# Mutating a minibinder against a Burkholderiales DNA-binding protein

The starting design is a 94-residue helical minibinder that rests its first and third helices against its target, a DNA-binding protein from Burkholderiales. Every structure and effect described here is computed rather than measured.

Starting design: SAKARKSIVNQAEFYLFIAQEIMEAYNKKLAAGKASKKKQKQIRKALKQLKKHEKDLKKFLKNAGGDLAKLQKIHKKLKKQNKKAYAQAKKLLA

Target: MRLTRFSDIGLRVLMYLAREQRSPAVTVAEVACQFDISHNHLVKVVGAMAKLGWIDALRGRHGGISLAVPADRLRIGDVLQVLEGRGEAGDCQGLICRQAGDCGLRQALRGGMQAFYAAMNRHTLADIVSGDTGELIVGMHRKFLVRELREES

Co-folded model of the target and the binder:
């Protein structure tokens, strides 16, 4: 079992932005470059997270993206639950689930998904970008900004 | 709070890194000698401003244990200066 591409991109964006108030601002183009993500897919994910109030997205030449809420207030289970289907744990809709309605398999899957999101909710975005992960993210920002200076000269 | 202090200190350390990288890139471009005389003059002026910004950043980091409200005011200014310095560098290094 693996996260959807939408959720994976969303988490990568949130983790990258967890370094508060970057100056110069982080752009959609930067994130697309850093993670090798199509611009169109990334715009869709960023748009959704902006509507949810998790990020601020400003358009135009001086535009950029940043966290709209502190990283220690974004619980990973809540984030994943929203991104994986915009719904409750029961959004896992296979052929068996459609046939049976509230079948035993559907009930077991709902319980398992609820347990997964509850376990993930023990972590905030701030927790997962602390320590060595945080240092890797700082390194990513530094490498990008240095590369941009050198490539444009 | 301790978290707020750590955040502005980490950001200032990041601004210092950027300033030093820009200064290195400016010195490299001047050494190559391919830029116009007008552009070389602009780079030297920008380099002087950037050295002052670096000094201000080092002073901020040295005094990072001080009054948080005062440090937050200084940090806001340093953030603005960092944004300006980076934008200028992209223009002059192009």
């Amino acid at each position: 079992m693996r996260l959807t591409r939408f959720s994976d991109i969303g988490l990568r964006v949130l983790m990258y932005l967890a370094r508060e108030q970057r100056s110069p601002a982080v752009t959609v183009a930067e994130v697309a470059c850093q993670f090798d993500i199509s611009h169109n897919h990334l715009v869709k994910v960023v748009g959704a997270m902006a509507k949810l109030g998790w990020i601020d997205a400003l358009r135009g030449r001086h535009g950029g993206i940043s966290l709209a809420v502190p990283a220690d207030r974004l619980r990973i289970g809540d984030v994943l639950q929203v991104l994986e289907g915009r719904g409750e744990a029961g959004d896992c809709q296979g052929l068996i689930c459609r046939q049976a309605g509230d079948c035993g398999l559907r009930q077991a899957l709902r319980g398992g998904m609820q347990a997964f999101y509850a376990a993930m909710n023990r972590h905030t975005l701030a927790d997962i970008v602390s320590g060595d992960t945080g240092e890797l993210i700082v390194g990513m920002h530094r490498k990008f900004l240095v590369r941009e200076l050198r490539e444009e000269s | 709070s301790a978290k707020a202090r750590k955040s502005i200190v980490n950001q200032a350390e990041f601004y210092l890194f950027i300033a030093q990288e820009i200064m290195e890139a400016y010195n490299k471009k001047l050494a190559a000698g391919k830029a116009s005389k007008k552009k070389q003059k602009q780079i030297r002026k920008a380099l002087k401003q950037l050295k002052k910004h670096e000094k201000d950043l080092k002073k901020f980091l040295k005094n990072a244990g001080g009054d948080l409200a005062k440090l937050q005011k200084i940090h806001k200014k340093l953030k603005k200066q960092n944004k300006k310095a980076y934008a200028q560098a992209k223009k002059l290094l192009a």

Binder helix 1 lays F14, F17, I18 and I22 along a target helix bearing R142, L145, V146 and L149. Binder helix 3 meets the target's Q21–P24 loop through K79 and N82, while its Y86 spans both surfaces.

## Design 1

Q: What verdict would you give I22M for binding the target?

A: Neutral; predicted binding is flat. Both side chains rest against target L149 from helix 1, so one hydrophobic residue seems to substitute for the other. Binder F14 also gains contact with target E20, without evident benefit. The starting design stays.

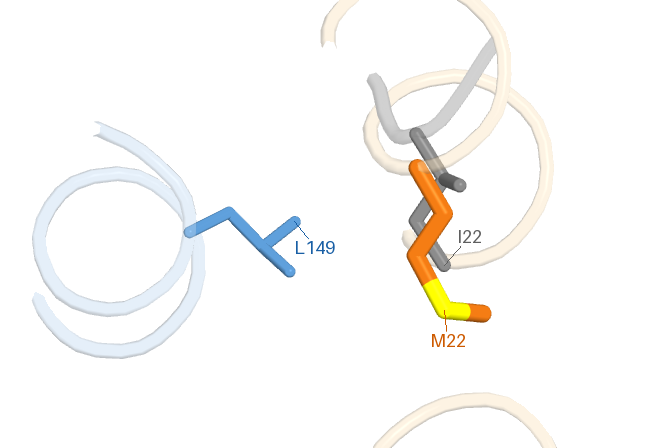
Binder I22M beside target L149, with the old side chain gray, the new one orange and the target blue. The close-ups each come from a single predicted structure, whose polar contacts are dashed; the text goes by what most predictions agree on, which may be fewer bonds.

## Design 2

Q: Where does the variant with F17W, I18M and K90Y land relative to the best design so far?

A: Below it in predicted binding, so it is dropped. Originally, binder F17 covers target R142 and V146, binder I18 meets target L145, and binder K90 pairs with target E148. Tyrosine cannot supply that salt bridge, but the variant has no reliable docked structure, leaving the cause open.

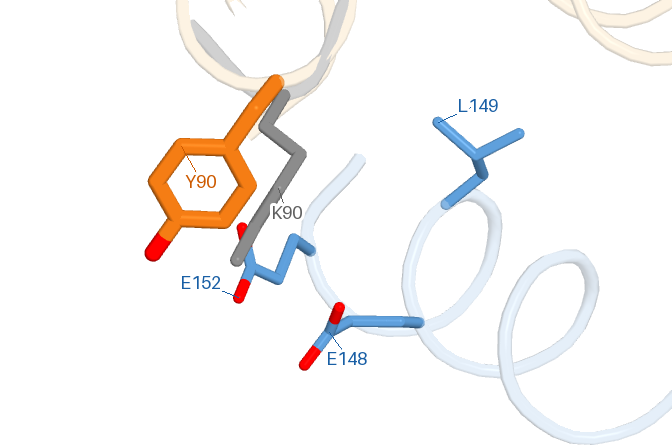
K90Y, overlaid on the earlier pose, near target E148, L149 and E152.

## Design 3

Q: Is Y86R with L93A something I'd regret ordering, binding-wise?

A: Probably; predicted binding gets worse. Binder Y86 ordinarily nestles among target P24, L145 and L149 and hydrogen-bonds to the L145 backbone, while binder L93 touches target L149 and S153. Adding charge and trimming leucine may spoil this hydrophobic cluster, though the new arrangement is uncertain. Neither mutation is kept.

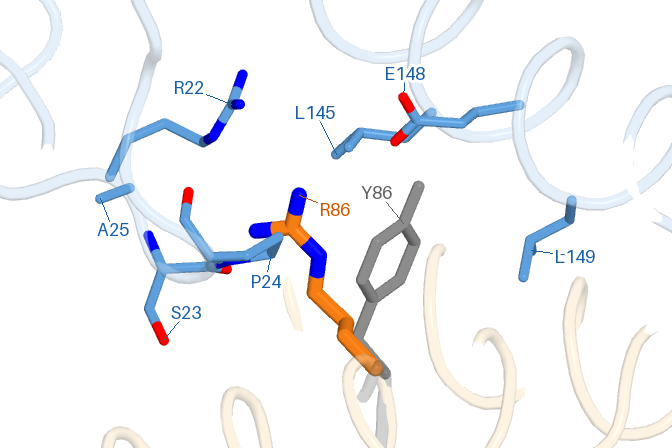
Y86R, overlaid on the earlier pose, among target P24, L145 and L149.

## Design 4

Q: Do N82F and A89F hurt binding?

A: Yes, they are predicted to hurt it, and both are discarded. On helix 3, N82 hydrogen-bonds to the backbone of target S23, and A89 grazes target L149. Phenylalanine's side chain cannot make that bond, and two rings might crowd the interface, although the variant cannot be placed with confidence.

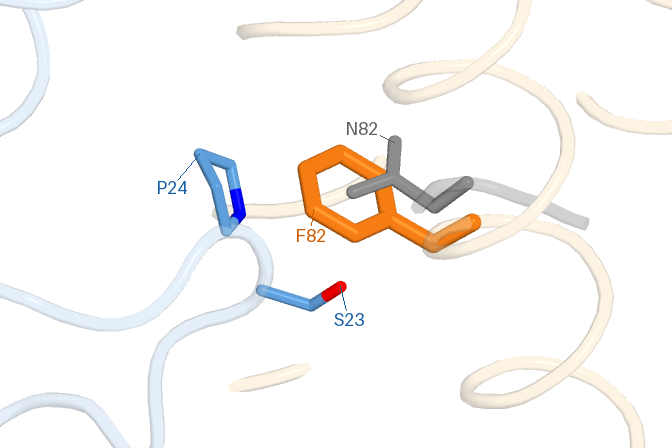
N82F beside target S23 and P24.

## Design 5

Q: Is the variant with F14Q, F17E and N82M worth synthesizing if my goal is tighter binding?

A: No, it is expected to bind worse, so the starting design stays. Binder F14 lies against target R22, H141, R142 and L145, and binder F17 extends that cover to target V146. Polar replacements plausibly suit this patch poorly, while methionine cannot reproduce asparagine's hydrogen bond. The new contacts are unresolved.

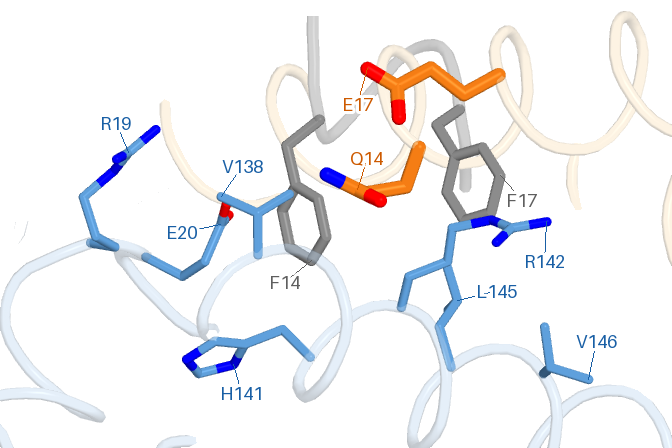
F14Q and F17E near target H141, R142, L145 and V146.

## Design 6

Q: Do E13F and F14I weaken or strengthen the binder's grip on the target?

A: They weaken the predicted grip and are set aside. Binder E13 only brushes target R142, so a ring there may not compensate for removing the well-surrounded ring next door. No dependable pose emerges to separate the two effects.

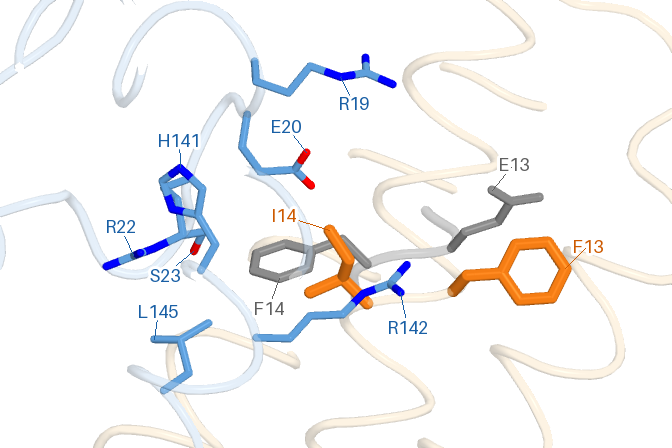
E13F and F14I near target R22, H141, R142 and L145.

## Design 7

Q: What verdict would you give E21A, I22M and K79F for binding the target?

A: Very favourable; predicted binding rises sharply, and all three carry forward. Binder F79 trades lysine's hydrogen bond to target Q21 for broader contact along target Q21, R22 and S23, keeping its backbone bond to S23. Binder Y15 also settles against that serine.

Meanwhile, binder A21 gives up a salt bridge to target R150, binder M22 stays on target L149, and binder L93 leaves target S153. A flat ring covering the loop is a plausible source of the gain, but only I22M has been tried alone.

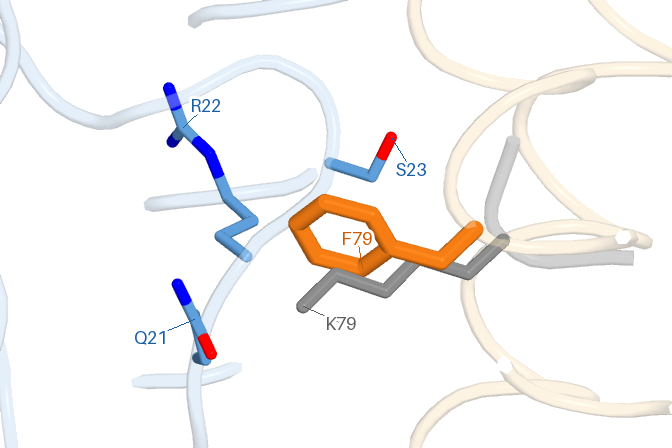
K79F beside target Q21, R22 and S23.

## Design 8

Q: Where does the variant with F17W and F79Q land relative to the best design so far?

A: Far below it in predicted binding. Binder W17 still covers target R142 and V146, whereas binder Q79 only skims target S23, losing the ring's packing and the backbone bond. That suggests the loop contact matters, although tryptophan's bulk may contribute. Both phenylalanines stay.

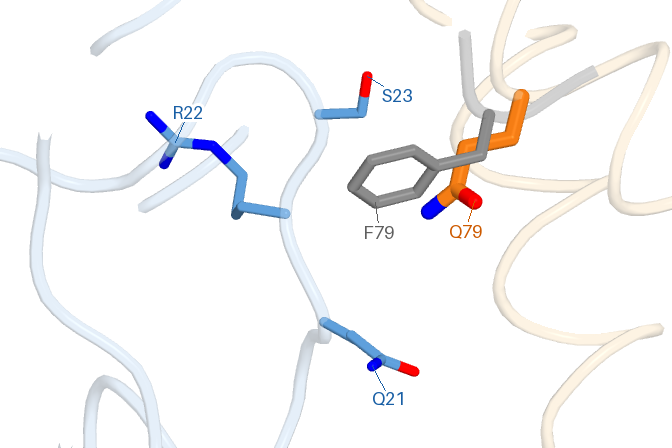
F79Q beside target Q21, R22 and S23.

## Design 9

Q: Would I regret ordering M22F with F79M, binding-wise?

A: Probably; predicted binding gets much worse, so neither is kept. A rigid ring replaces the flexible side chain on target L149, and the reverse happens at the target loop. Shape may matter beyond hydrophobicity, but the docking is too uncertain to show how.

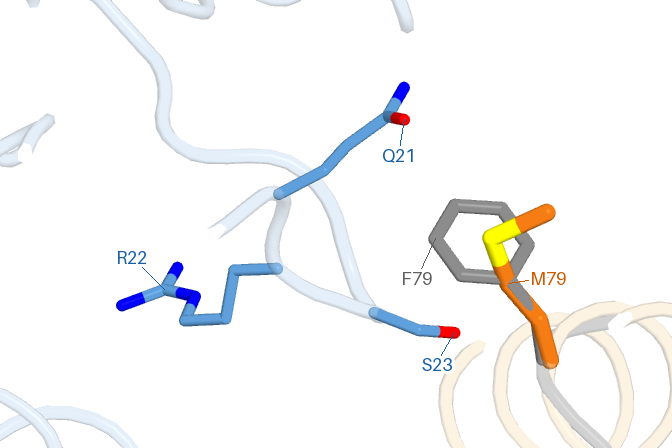
F79M, overlaid on the earlier pose, beside target Q21, R22 and S23.

## Design 10

Q: Do F14W, M22Q and A94Q hurt binding?

A: Yes, modelled binding suffers badly, and all are rejected. Tryptophan may overfill the space between target R22 and L145, and glutamine brings a polar group toward target L149. The binder's terminal A94 has no stable contact to lose. Without a trustworthy pose, these explanations are tentative.

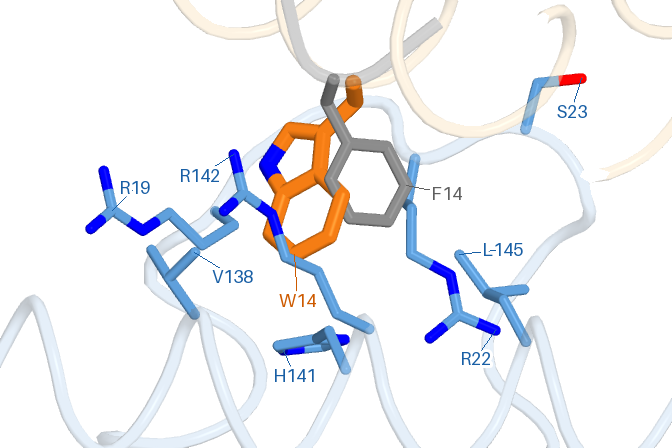
F14W among target R22, H141, R142 and L145.

## Design 11

Q: Is the variant with F14M, E24D and N82D worth synthesizing for tighter binding?

A: Probably not; predicted binding looks unchanged, and the best design so far stays. Binder M14 retains only target R142, binder D24 loses a faint touch on target R150, and binder D82 no longer hydrogen-bonds to target S23. That serine also loses binder Y15's packing and binder F79's backbone bond. The contacts do not explain why this costs so little.

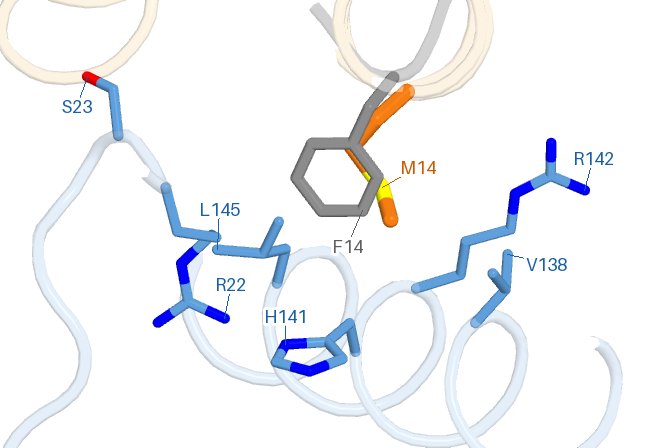
F14M among target R22, H141, R142 and L145.

## Design 12

Q: Could you advise me whether K28E and K83G weaken or strengthen the grip?

A: They greatly strengthen the predicted grip, and both carry forward. On helix 1, K28 has no lasting partner, while E28 forms a salt bridge with target R150, plausibly turning repulsion into attraction. On helix 3, G83 keeps lysine's backbone hydrogen bond to target S23. Removing that long side chain may also help, so neither mutation earns sole credit.

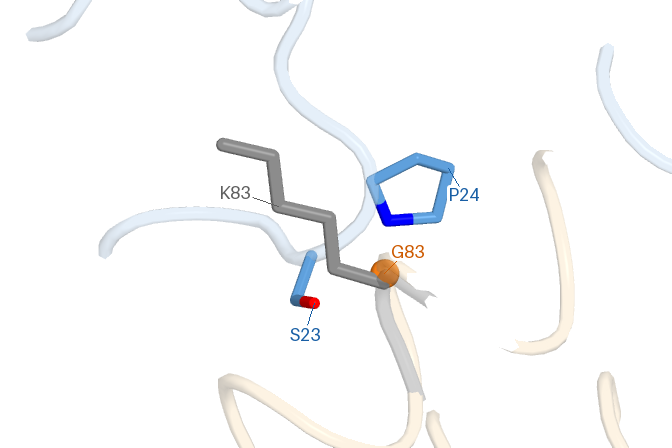
K83G beside target S23 and P24.

## Design 13

Q: What verdict would you give M22L with N82A?

A: Very unfavourable; predicted binding falls steeply, and both are dropped. Binder L22 still meets target L149, but target S23 loses its hydrogen bonds with binder positions 82 and 79 and its contact with binder Y15. A loosened loop is tempting to blame, yet design 11 tolerates similar losses, so the contacts are an incomplete explanation.

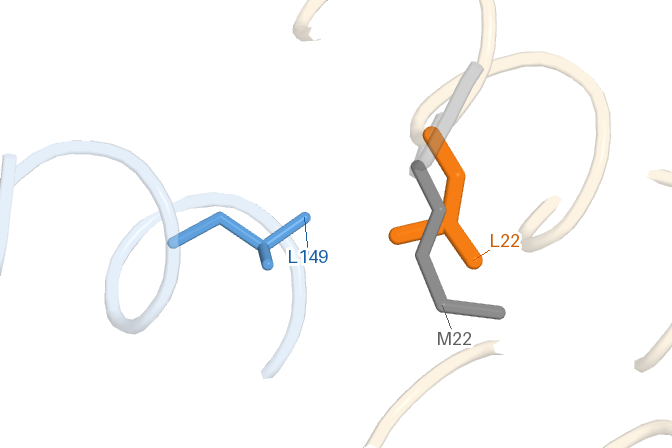
M22L beside target L149.

## Design 14

Q: Where does the A94G variant land relative to the best design so far?

A: On par in predicted binding, so alanine stays. The binder's last residue goes from no persistent contact to a glancing one with target E152, and is probably too peripheral to matter much.

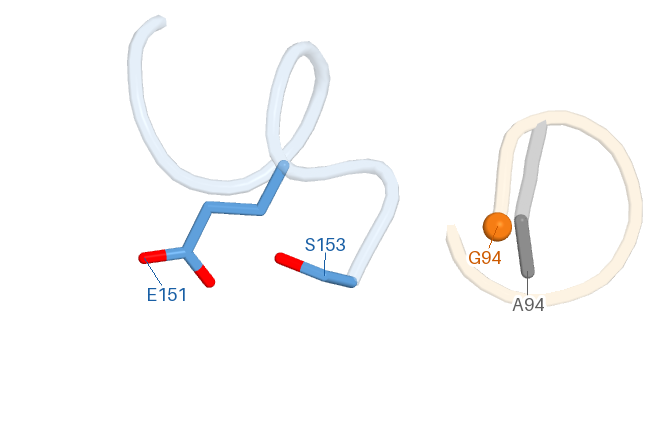
A94G near target E151 and S153.

## Design 15

Q: Is A25Y with E28V something I'd regret ordering?

A: Probably; binding is predicted to be far worse, and neither is adopted. On helix 1, A25 scarcely reaches target R150, whereas Y25 spreads over target V146, L149 and R150. However, binder V28 forfeits the salt bridge to that arginine. Either the extra packing cannot replace the charge pair, or the tyrosine may itself fit awkwardly.

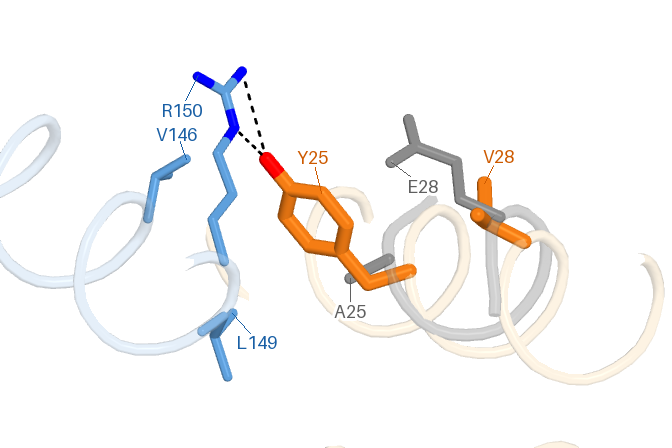
A25Y and E28V near target V146, L149 and R150.

## Design 16

Q: Does Y15M hurt binding?

A: No, it is predicted to help, and it carries forward. Both residues lean on target S23 from helix 1, but with methionine, binder N10 gains packing against target E20 and binder Q11 against target Q21. The slimmer, flexible side chain may let the helix sit closer to the loop.

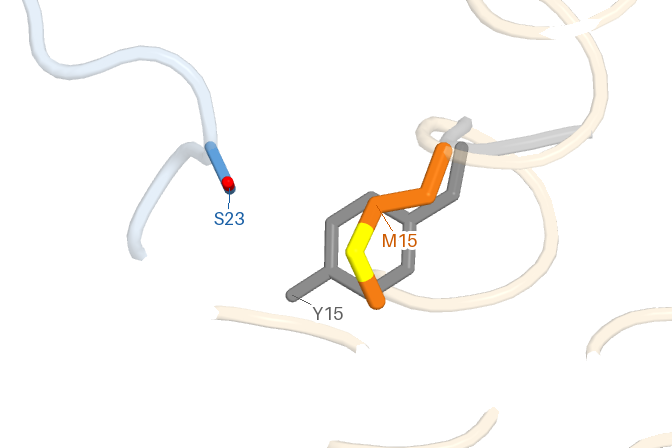
Y15M beside target S23.

## Design 17

Q: Is the variant with S7A, I18M and F79Y worth synthesizing for tighter binding?

A: No, it is expected to bind much worse and is not kept. Binder A7 cannot make serine's hydrogen bond to target E20, and binder N10 loses that partner too. Binder M18 remains on target L145, whose backbone bond with binder Y86 disappears. Binder Y79 gains a hydrogen bond to the backbone of target R22 but leaves target Q21. The scattered losses seem to outweigh the new bond.

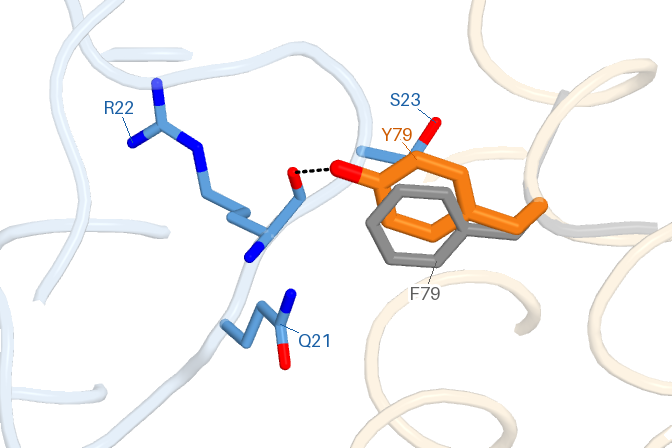
F79Y beside target Q21, R22 and S23.

## The best design overall

Design 16 ranks highest, with predicted binding far above the start. It carries Y15M, E21A, I22M, K28E, K79F and K83G.

Final sequence: SAKARKSIVNQAEFMLFIAQAMMEAYNEKLAAGKASKKKQKQIRKALKQLKKHEKDLKKFLKNAGGDLAKLQKIHKKLFKQNGKAYAQAKKLLA

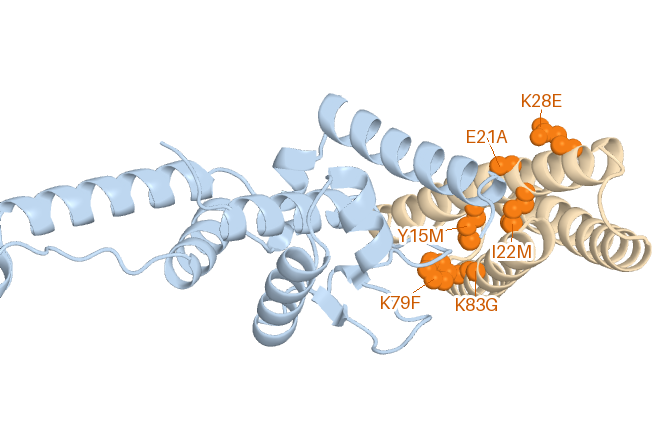
The final complex, with the target pale blue, the binder pale orange and side chains that differ from the start as orange spheres.

## What this target wants

Along the target helix, the predictions favour hydrophobic cover from binder F14, F17, I18, M22, Y86 and L93. Complementary charges border it: binder E28 for target R150, and binder K90 for target E148. Farther off, binder K3 pairs with target D72.

At the target loop, they favour phenylalanine at binder position 79 and methionine over tyrosine at 15. Polar binder S7 and N10 hold target E20, while binder N82 and the G83 backbone hold target S23.

The predictions disfavour variants that put tryptophan or polar residues at binder positions 14 or 17, replace F79 or Y86, make position 82 nonpolar, or remove the charge at 28. These warnings come from combined mutations, so each is less certain for any single position.